Side-chain replacements in a nanobody against a mycobacterial histidine kinase

The starting design is a nanobody (VHH) modelled with all three CDR loops against a mostly helical surface of a histidine kinase from Mycobacteriaceae, possibly a single domain of it. All structures and outcomes here are computational predictions, not measurements.

Target: MPTKGTEVCAFCATYTPPETAAQRLDIAVNRIDLLRHDLNEELRGLPAATPLFAIVDIVTALGHLRQAAVALDKATDTLEADTAAVAR

Starting nanobody: QLQLVETGGGLVKPGGSLRLSCVVSGFAVIFRRMAWVRQAPGKELEWVSDINAEYGITYYADSVKGRFTISTDNAKNTLYLQMSSLKPEDTAVYYCARHKPSSPFGMGYWGQGTQVTVSS

Co-folded model of the target and the binder:
């Protein structure tokens, strides 16, 4: 194993890997959430002269990302419920 | 089965401190954005702070910035809110919540809340 340096990646060193499908999907929802946040920050930082059609495309992309997160979140709810039912 | 249980509220004098806890079961707090929200009597819900523990990212409402600290203990699957320099306007029921993409406010799945009262 390579020796760790004095600076350590927070993802790489400090968290437990996901153990279930529901947890892996939770991670996917979390990544979409982070991406949507970063895109909103990008919108806030755009110059006033930014072409309107570019702004509309980014807003459209945000809408698509939200719908994907909703679908994945719904899937995690189903998997979490199914696991509980099987455990009985 | 998702369960979030808030504790640590109480009566405190202005300038005092409290630490709120939220014990979570049914999912891992490291993998979903978590938040504290509060509701003062007769007021709408107010977002206070959130944390994305997987990426180590925290955010605070301007009204609490510098006074409150959000954190997690991932081994105990617990969310914390350390409150200091408390003011009467911090009086509210405090809830912990998980991000829910379908919610208009982005938050769902919350506990019963814990009362914080800041009074002379």
């Amino acid at each position: 194993m390579p020796t760790k340096g004095t600076e350590v990646c927070a993802f790489c060193a400090t968290y437990t890997p996901p153990e279930t499908a529901a947890q892996r999907l939770d991670i996917a929802v979390n990544r979409i959430d982070l991406l949507r946040h970063d895109l909103n920050e990008e919108l806030r930082g755009l110059p006033a002269a930014t072409p309107l059609f570019a702004i509309v495309d980014i807003v459209t992309a945000l809408g698509h990302l939200r719908q994907a997160a909703v679908a994945l979140d719904k899937a995690t709810d189903t998997l979490e419920a199914d696991t509980a039912a099987v455990a009985r | 089965q998702l369960q979030l249980v808030e504790t640590g509220g109480g009566l405190v004098k202005p300038g005092g401190s409290l630490r709120l806890s939220c014990v979570v079961s049914g999912f891992a707090v490291i993998f979903r954005r978590m938040a504290w929200v509060r509701q003062a009597p007769g007021k709408e819900l107010e977002w206070v702070s959130d944390i994305n523990a997987e990426y180590g990212i925290t955010y605070y409402a301007d009204s609490v910035k510098g006074r409150f600290t959000i954190s997690t203990d991932n081994a105990k699957n617990t969310l914390y809110l350390q409150m200091s320099s408390l003011k009467p306007e911090d009086t509210a029921v405090y809830y912990c919540a998980r991000h829910k993409p379908s919610s208009p406010f982005g938050m769902g799945y919350w506990g019963q809340g814990t009362q914080v009262t800041v009074s002379s």

Numbering is sequential along each chain. In CDR1, Phe31 lies against target Tyr15, Pro18, Gln23 and Ile27, Arg32 forms salt bridges with target Asp26 and Asp73, and Arg33 pairs with target Asp33. CDR2 meets target Asn30, Leu34 and His37. In CDR3, Pro101 rests on target Ala69, Val70 and Asp73, while Arg98 and Lys100 add positive charge near target Asp73 and Asp77.

1. F31I, in CDR1, scores below the starting design. Isoleucine keeps the contact with target Tyr15 and gains a backbone hydrogen bond to target Asn30, but gives up Pro18, Gln23 and Ile27. The pose shifts, and despite new CDR2 contacts, binder Arg98 loses its salt bridge to target Asp73. The smaller, branched side chain probably cannot cover the patch that a ring spans.

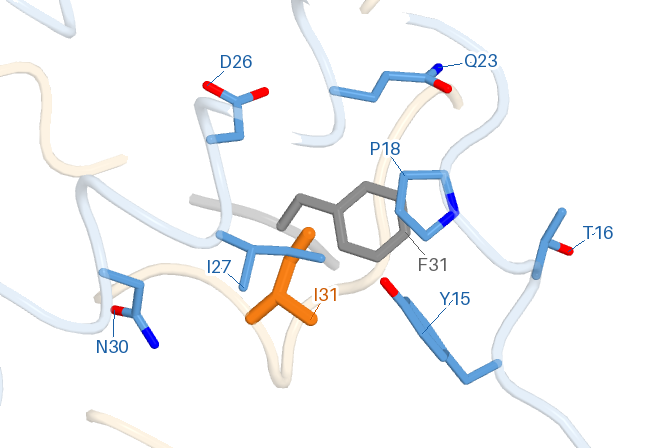
F31I, with the old side chain in gray, the new in orange and target residues, including Tyr15, Pro18 and Ile27, in blue. Only one of the repeated predictions is pictured each time, with dashes for its possible hydrogen bonds; the discussion ignores those that don't recur across predictions.

2. P101A, in CDR3, reduces predicted binding. Alanine still touches target Ala69 and Val70 and makes backbone hydrogen bonds to Arg66 and Asp73. However, binder Arg33 and His99 disengage from target Asp33, and binder Arg98 from target Asp73. Proline's rigid ring may help hold these partners in register.

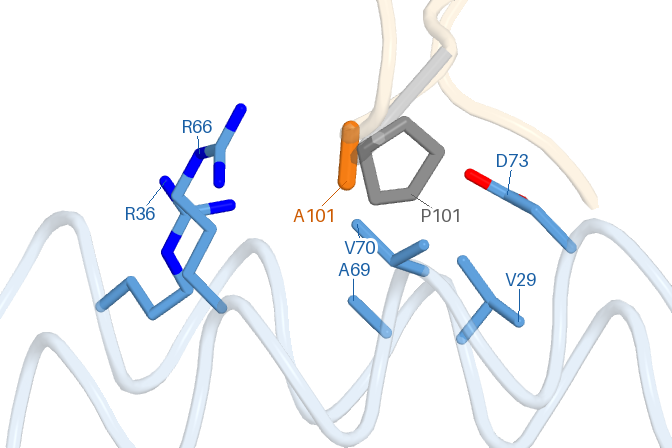
P101A beside target Arg66, Ala69, Val70 and Asp73.

3. F31E/R32S/Y55F, across CDR1 and CDR2, is strongly disfavored by the calculation. The mutant cannot be placed reliably, so its contacts are unknown. Losing the binder's Phe31 ring and Arg32 salt bridges while adding negative charge near target Asp26 plausibly hurts, although the replacements are not separated here.

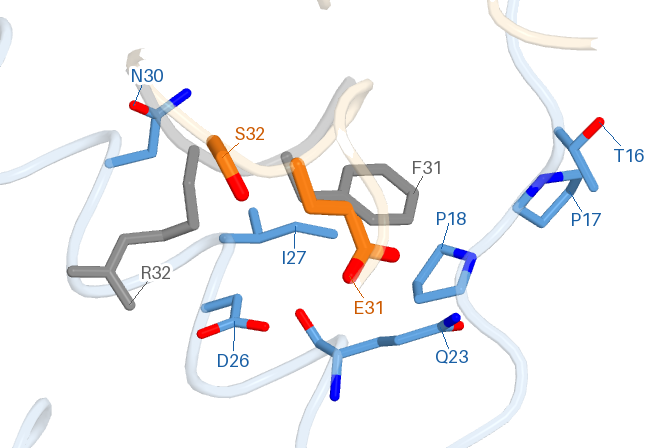
F31E/R32S superimposed on the earlier design's pose, near target Pro18, Gln23 and Asp26.

4. F31L/R32H/R33Q, all in CDR1, scores far below the starting design. No dependable pose emerges. The two arginines reach target Asp26, Asp33 and Asp73, and neither glutamine nor a mostly uncharged histidine is likely to reproduce those salt bridges. The missing ring at binder position 31 may add to the cost.

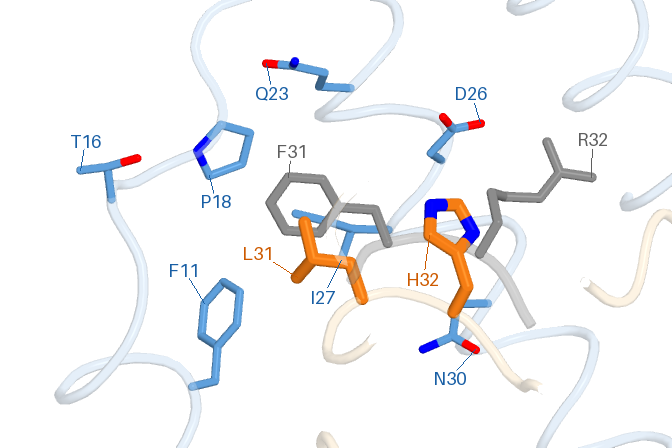
F31L/R32H with target Pro18, Asp26, Ile27 and Asn30.

5. I30M/E54V/I57W, in CDR1 and CDR2, is predicted to be damaging. Beforehand, binder Ile30 leans on target Tyr15, binder Glu54 hydrogen-bonds to target Asn30, and binder Ile57 grazes target Leu34. Valine cannot make that side-chain hydrogen bond and tryptophan adds bulk, but the mutant's placement is too uncertain to identify a cause.

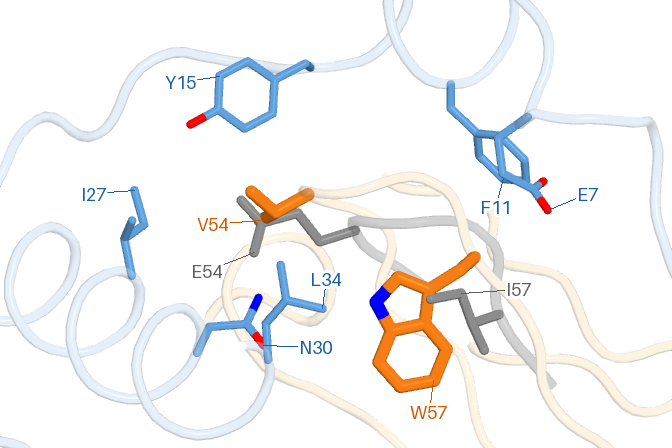
E54V/I57W with target Ile27, Asn30 and Leu34.

6. A28P/H99N/S103G improves predicted binding and becomes the running best, carrying all three replacements forward. In CDR1, Pro28 only brushes target Gln23, as alanine does. In CDR3, Asn99 has less contact with target Asp33 than histidine, and position 103 has no steady partner before or after. The pose shifts and binder Phe27 settles against target Asp26. Direct contacts explain little; altered loop shape is a possible reason, and no single replacement can take the credit.

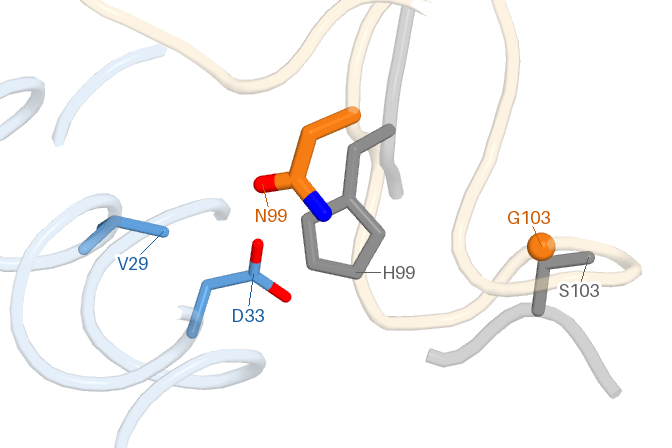
H99N/S103G with target Val29 and Asp33.

7. F27N/Y55Q/P101H, with one replacement in each CDR, scores far below the running best. It puts polar groups in place of three rings that rest on target Asp26, Leu34 and the Ala69 and Val70 patch, respectively. Lost packing is a reasonable inference, but there is no trustworthy pose to confirm it.

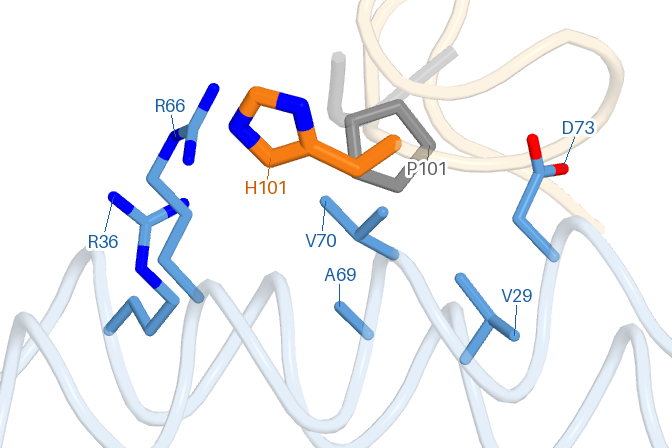
P101H overlaid on the earlier design's pose, beside target Ala69, Val70 and Asp73.

8. N52S, in CDR2, is disfavored by the calculation. Asparagine hydrogen-bonds to target Asn30, whereas serine only skims Asn30 and Leu34. The pose moves, and binder Glu54 also loses its bond to target Asn30. Serine appears too short to sustain this small polar network.

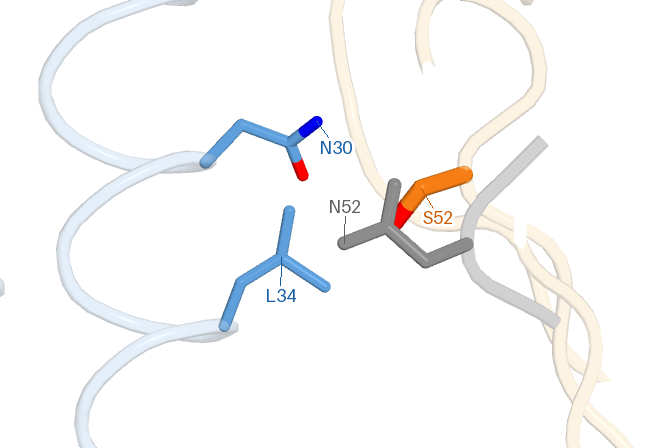
N52S near target Asn30 and Leu34.

9. R32Y, in CDR1, sharply reduces predicted binding. Arginine lies along target Val29 and bridges Asp26 and Asp73, while the tyrosine mutant has no well-defined placement. This single replacement suggests that a neutral ring is a poor substitute for a cation between two carboxylates.

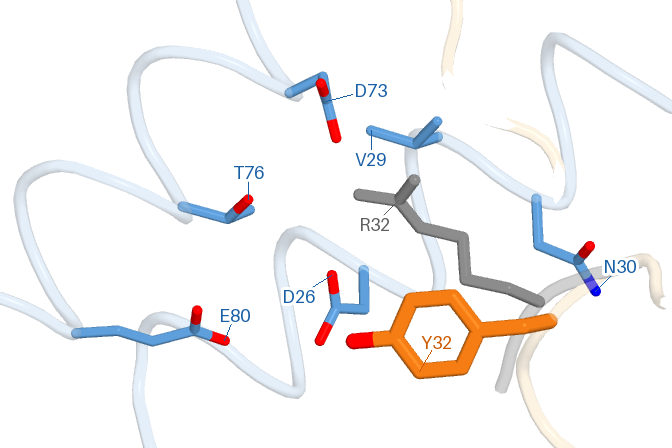
R32Y laid onto the earlier design's pose, with target Asp26, Val29 and Asp73.

10. F31Y, in CDR1, leaves predicted binding about unchanged and is not carried forward. Tyrosine preserves the ring's contacts with target Pro18, Gln23 and Ile27 and adds hydrogen bonds to the target backbone at Thr16 and Pro17. These bring no clear gain, perhaps because they merely replace bonds to water.

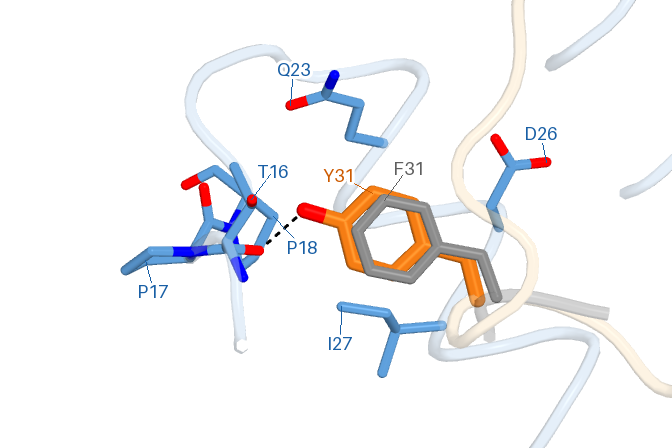
F31Y beside target Thr16, Pro17, Pro18, Gln23 and Ile27.

11. R32Y/R33S/I57T, in CDR1 and CDR2, is predicted to be severely damaging. It removes the charges paired with target Asp26, Asp33 and Asp73 and shortens binder Ile57, which now rests on target Leu34. The new contacts cannot be assigned with confidence. R32Y alone is already very costly, so the share of the other two replacements is unclear.

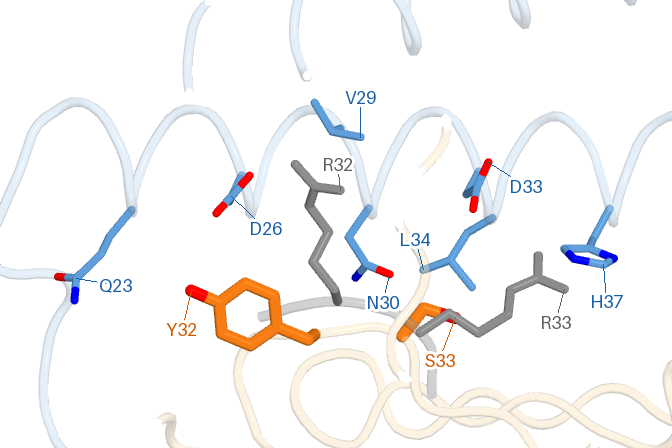
R32Y/R33S with target Asp26, Asn30 and Asp33.

12. R32T falls far below the running best in the calculation. No reliable pose is found. Threonine is short and neutral, and presumably cannot span target Asp26 and Asp73 from CDR1 as arginine does.

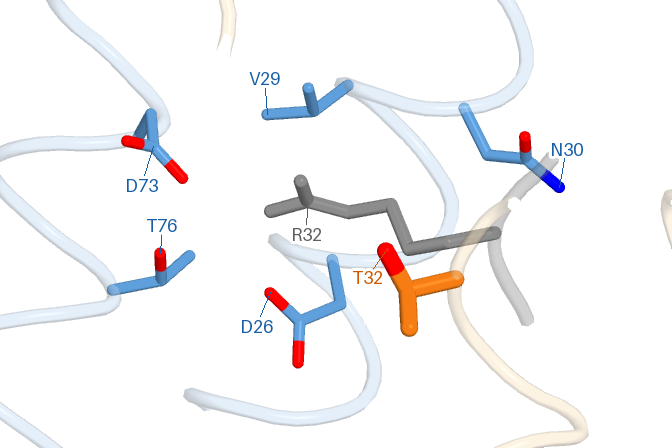
R32T near target Asp26, Val29 and Asp73.

13. P28Y/K100Q/P101W scores below the running best. In CDR1, Tyr28 gains packing against target Thr16 and Gln23. In CDR3, Trp101 extends to target Asp33, Arg36 and Arg66, but Gln100 keeps only glancing contact where lysine forms salt bridges with target Asp73 and Asp77. The shifted pose adds hydrogen bonds yet pulls binder Phe31 off target Pro18 and Gln23, and binder Phe27 off target Asp26. The new contacts apparently do not repay these losses.

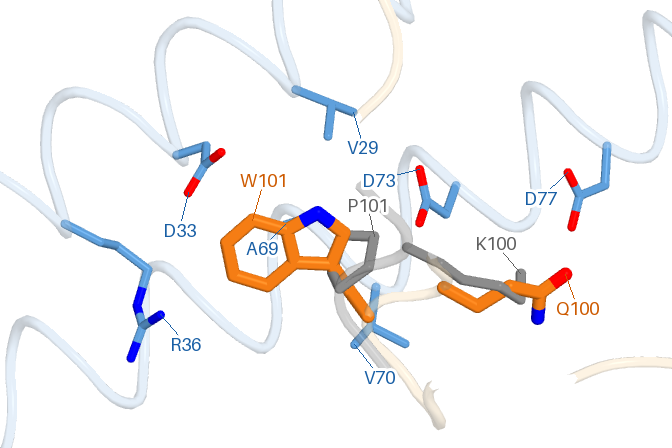
K100Q/P101W with target Asp33, Arg36, Val70, Asp73 and Asp77.

14. R32K reduces predicted binding, though less than tyrosine or threonine at this CDR1 position. Lysine keeps the salt bridge to target Asp26, but pairs with Glu80 instead of Asp73 and leaves Val29. Binder Arg98 gains salt bridges, while binder Arg33 and Asn52 lose their hydrogen bonds to target Asn30. Charge seems to be only part of the requirement, with arginine's broad, forked end group better suited to the two aspartates.

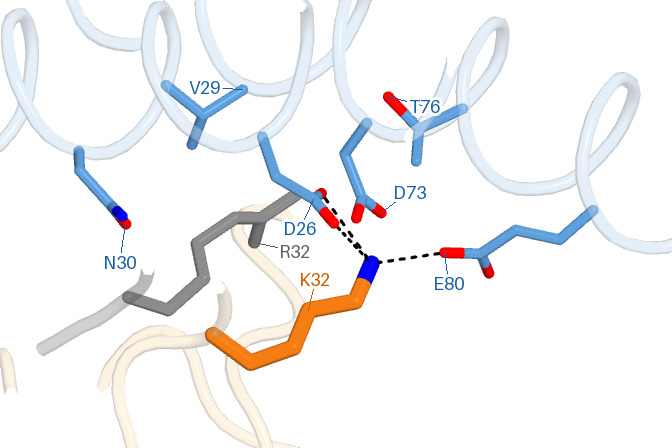
R32K with target Asp26, Asp73 and Glu80.

15. Y59Q, in CDR2, is favored by the calculation and joins the running best. Tyrosine both hydrogen-bonds to and lies against target His37, which glutamine scarcely reaches. In exchange, binder Ile57 packs against that histidine and binder Tyr55 against target Asn30. Removing the ring may let its neighbors settle more closely, outweighing the lost bond.

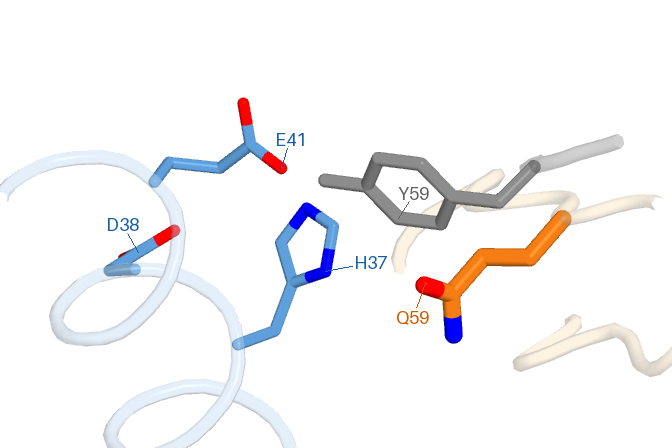
Y59Q near target His37, Asp38 and Glu41.

16. R32Y, now made alongside binder Gln59, is again strongly disfavored by the calculation. The charge that bridges target Asp26 and Asp73 is gone and the placement becomes uncertain. The CDR2 gain evidently does not relieve the dependence on this CDR1 arginine.

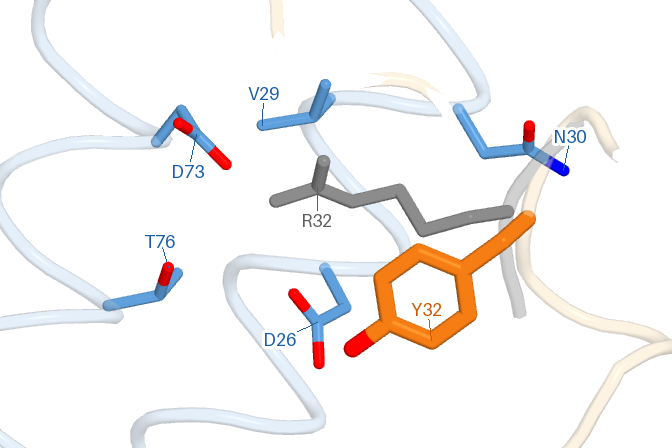
R32Y superimposed on the earlier design's pose, near target Asp26, Val29 and Asp73.

17. R32N greatly reduces predicted binding. Asparagine touches and hydrogen-bonds to target Asp26, and binder Pro28 gains packing against target Gln23. Both salt bridges and the contact with target Val29 disappear, however, and a neutral hydrogen bond seems unable to compensate.

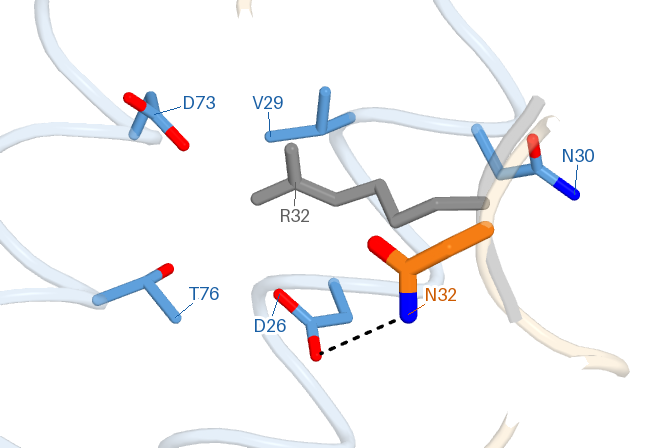
R32N beside target Asp26, Val29 and Asp73.

The best design overall is mutant 15, which carries A28P/Y59Q/H99N/S103G. It scores far above the starting design, and its interface is predicted with moderate confidence.

Final nanobody: QLQLVETGGGLVKPGGSLRLSCVVSGFPVIFRRMAWVRQAPGKELEWVSDINAEYGITQYADSVKGRFTISTDNAKNTLYLQMSSLKPEDTAVYYCARNKPSGPFGMGYWGQGTQVTVSS

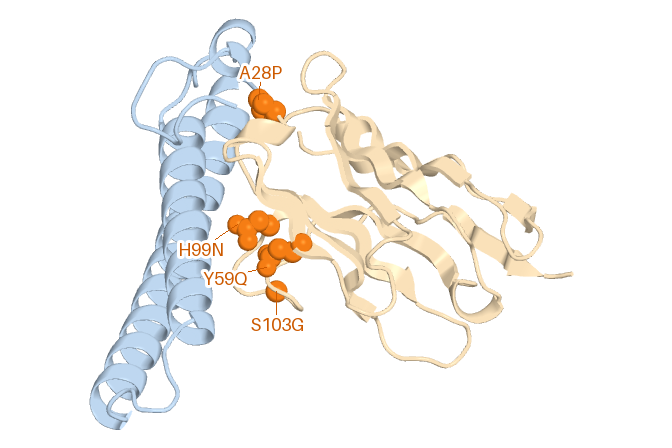
The whole final complex, with the target in pale blue, the binder in pale orange and side chains that differ from the start as orange spheres.

The predictions favor a binder that meets this target's aspartates with positive charge. The clearest preference is for binder Arg32 between target Asp26 and Asp73: lysine is inferior, and every neutral residue tried is far worse. Binder Arg33, Arg98 and Lys100 also form salt bridges, although none is tested alone.

Around these charges, the calculations favor an aromatic ring, phenylalanine or tyrosine, at binder position 31 against target Pro18, Gln23 and Ile27. They prefer asparagine to serine at binder position 52, facing target Asn30, and proline to alanine at binder position 101, over target Ala69 and Val70. Binder Gln59 and the combination of Pro28, Asn99 and Gly103 are favored despite little direct contact, possibly through their neighbors. The changes to avoid are neutralizing binder Arg32, trimming the side chains at binder positions 31, 52 and 101, and adding bulky contacts at the expense of existing salt bridges and ring packing.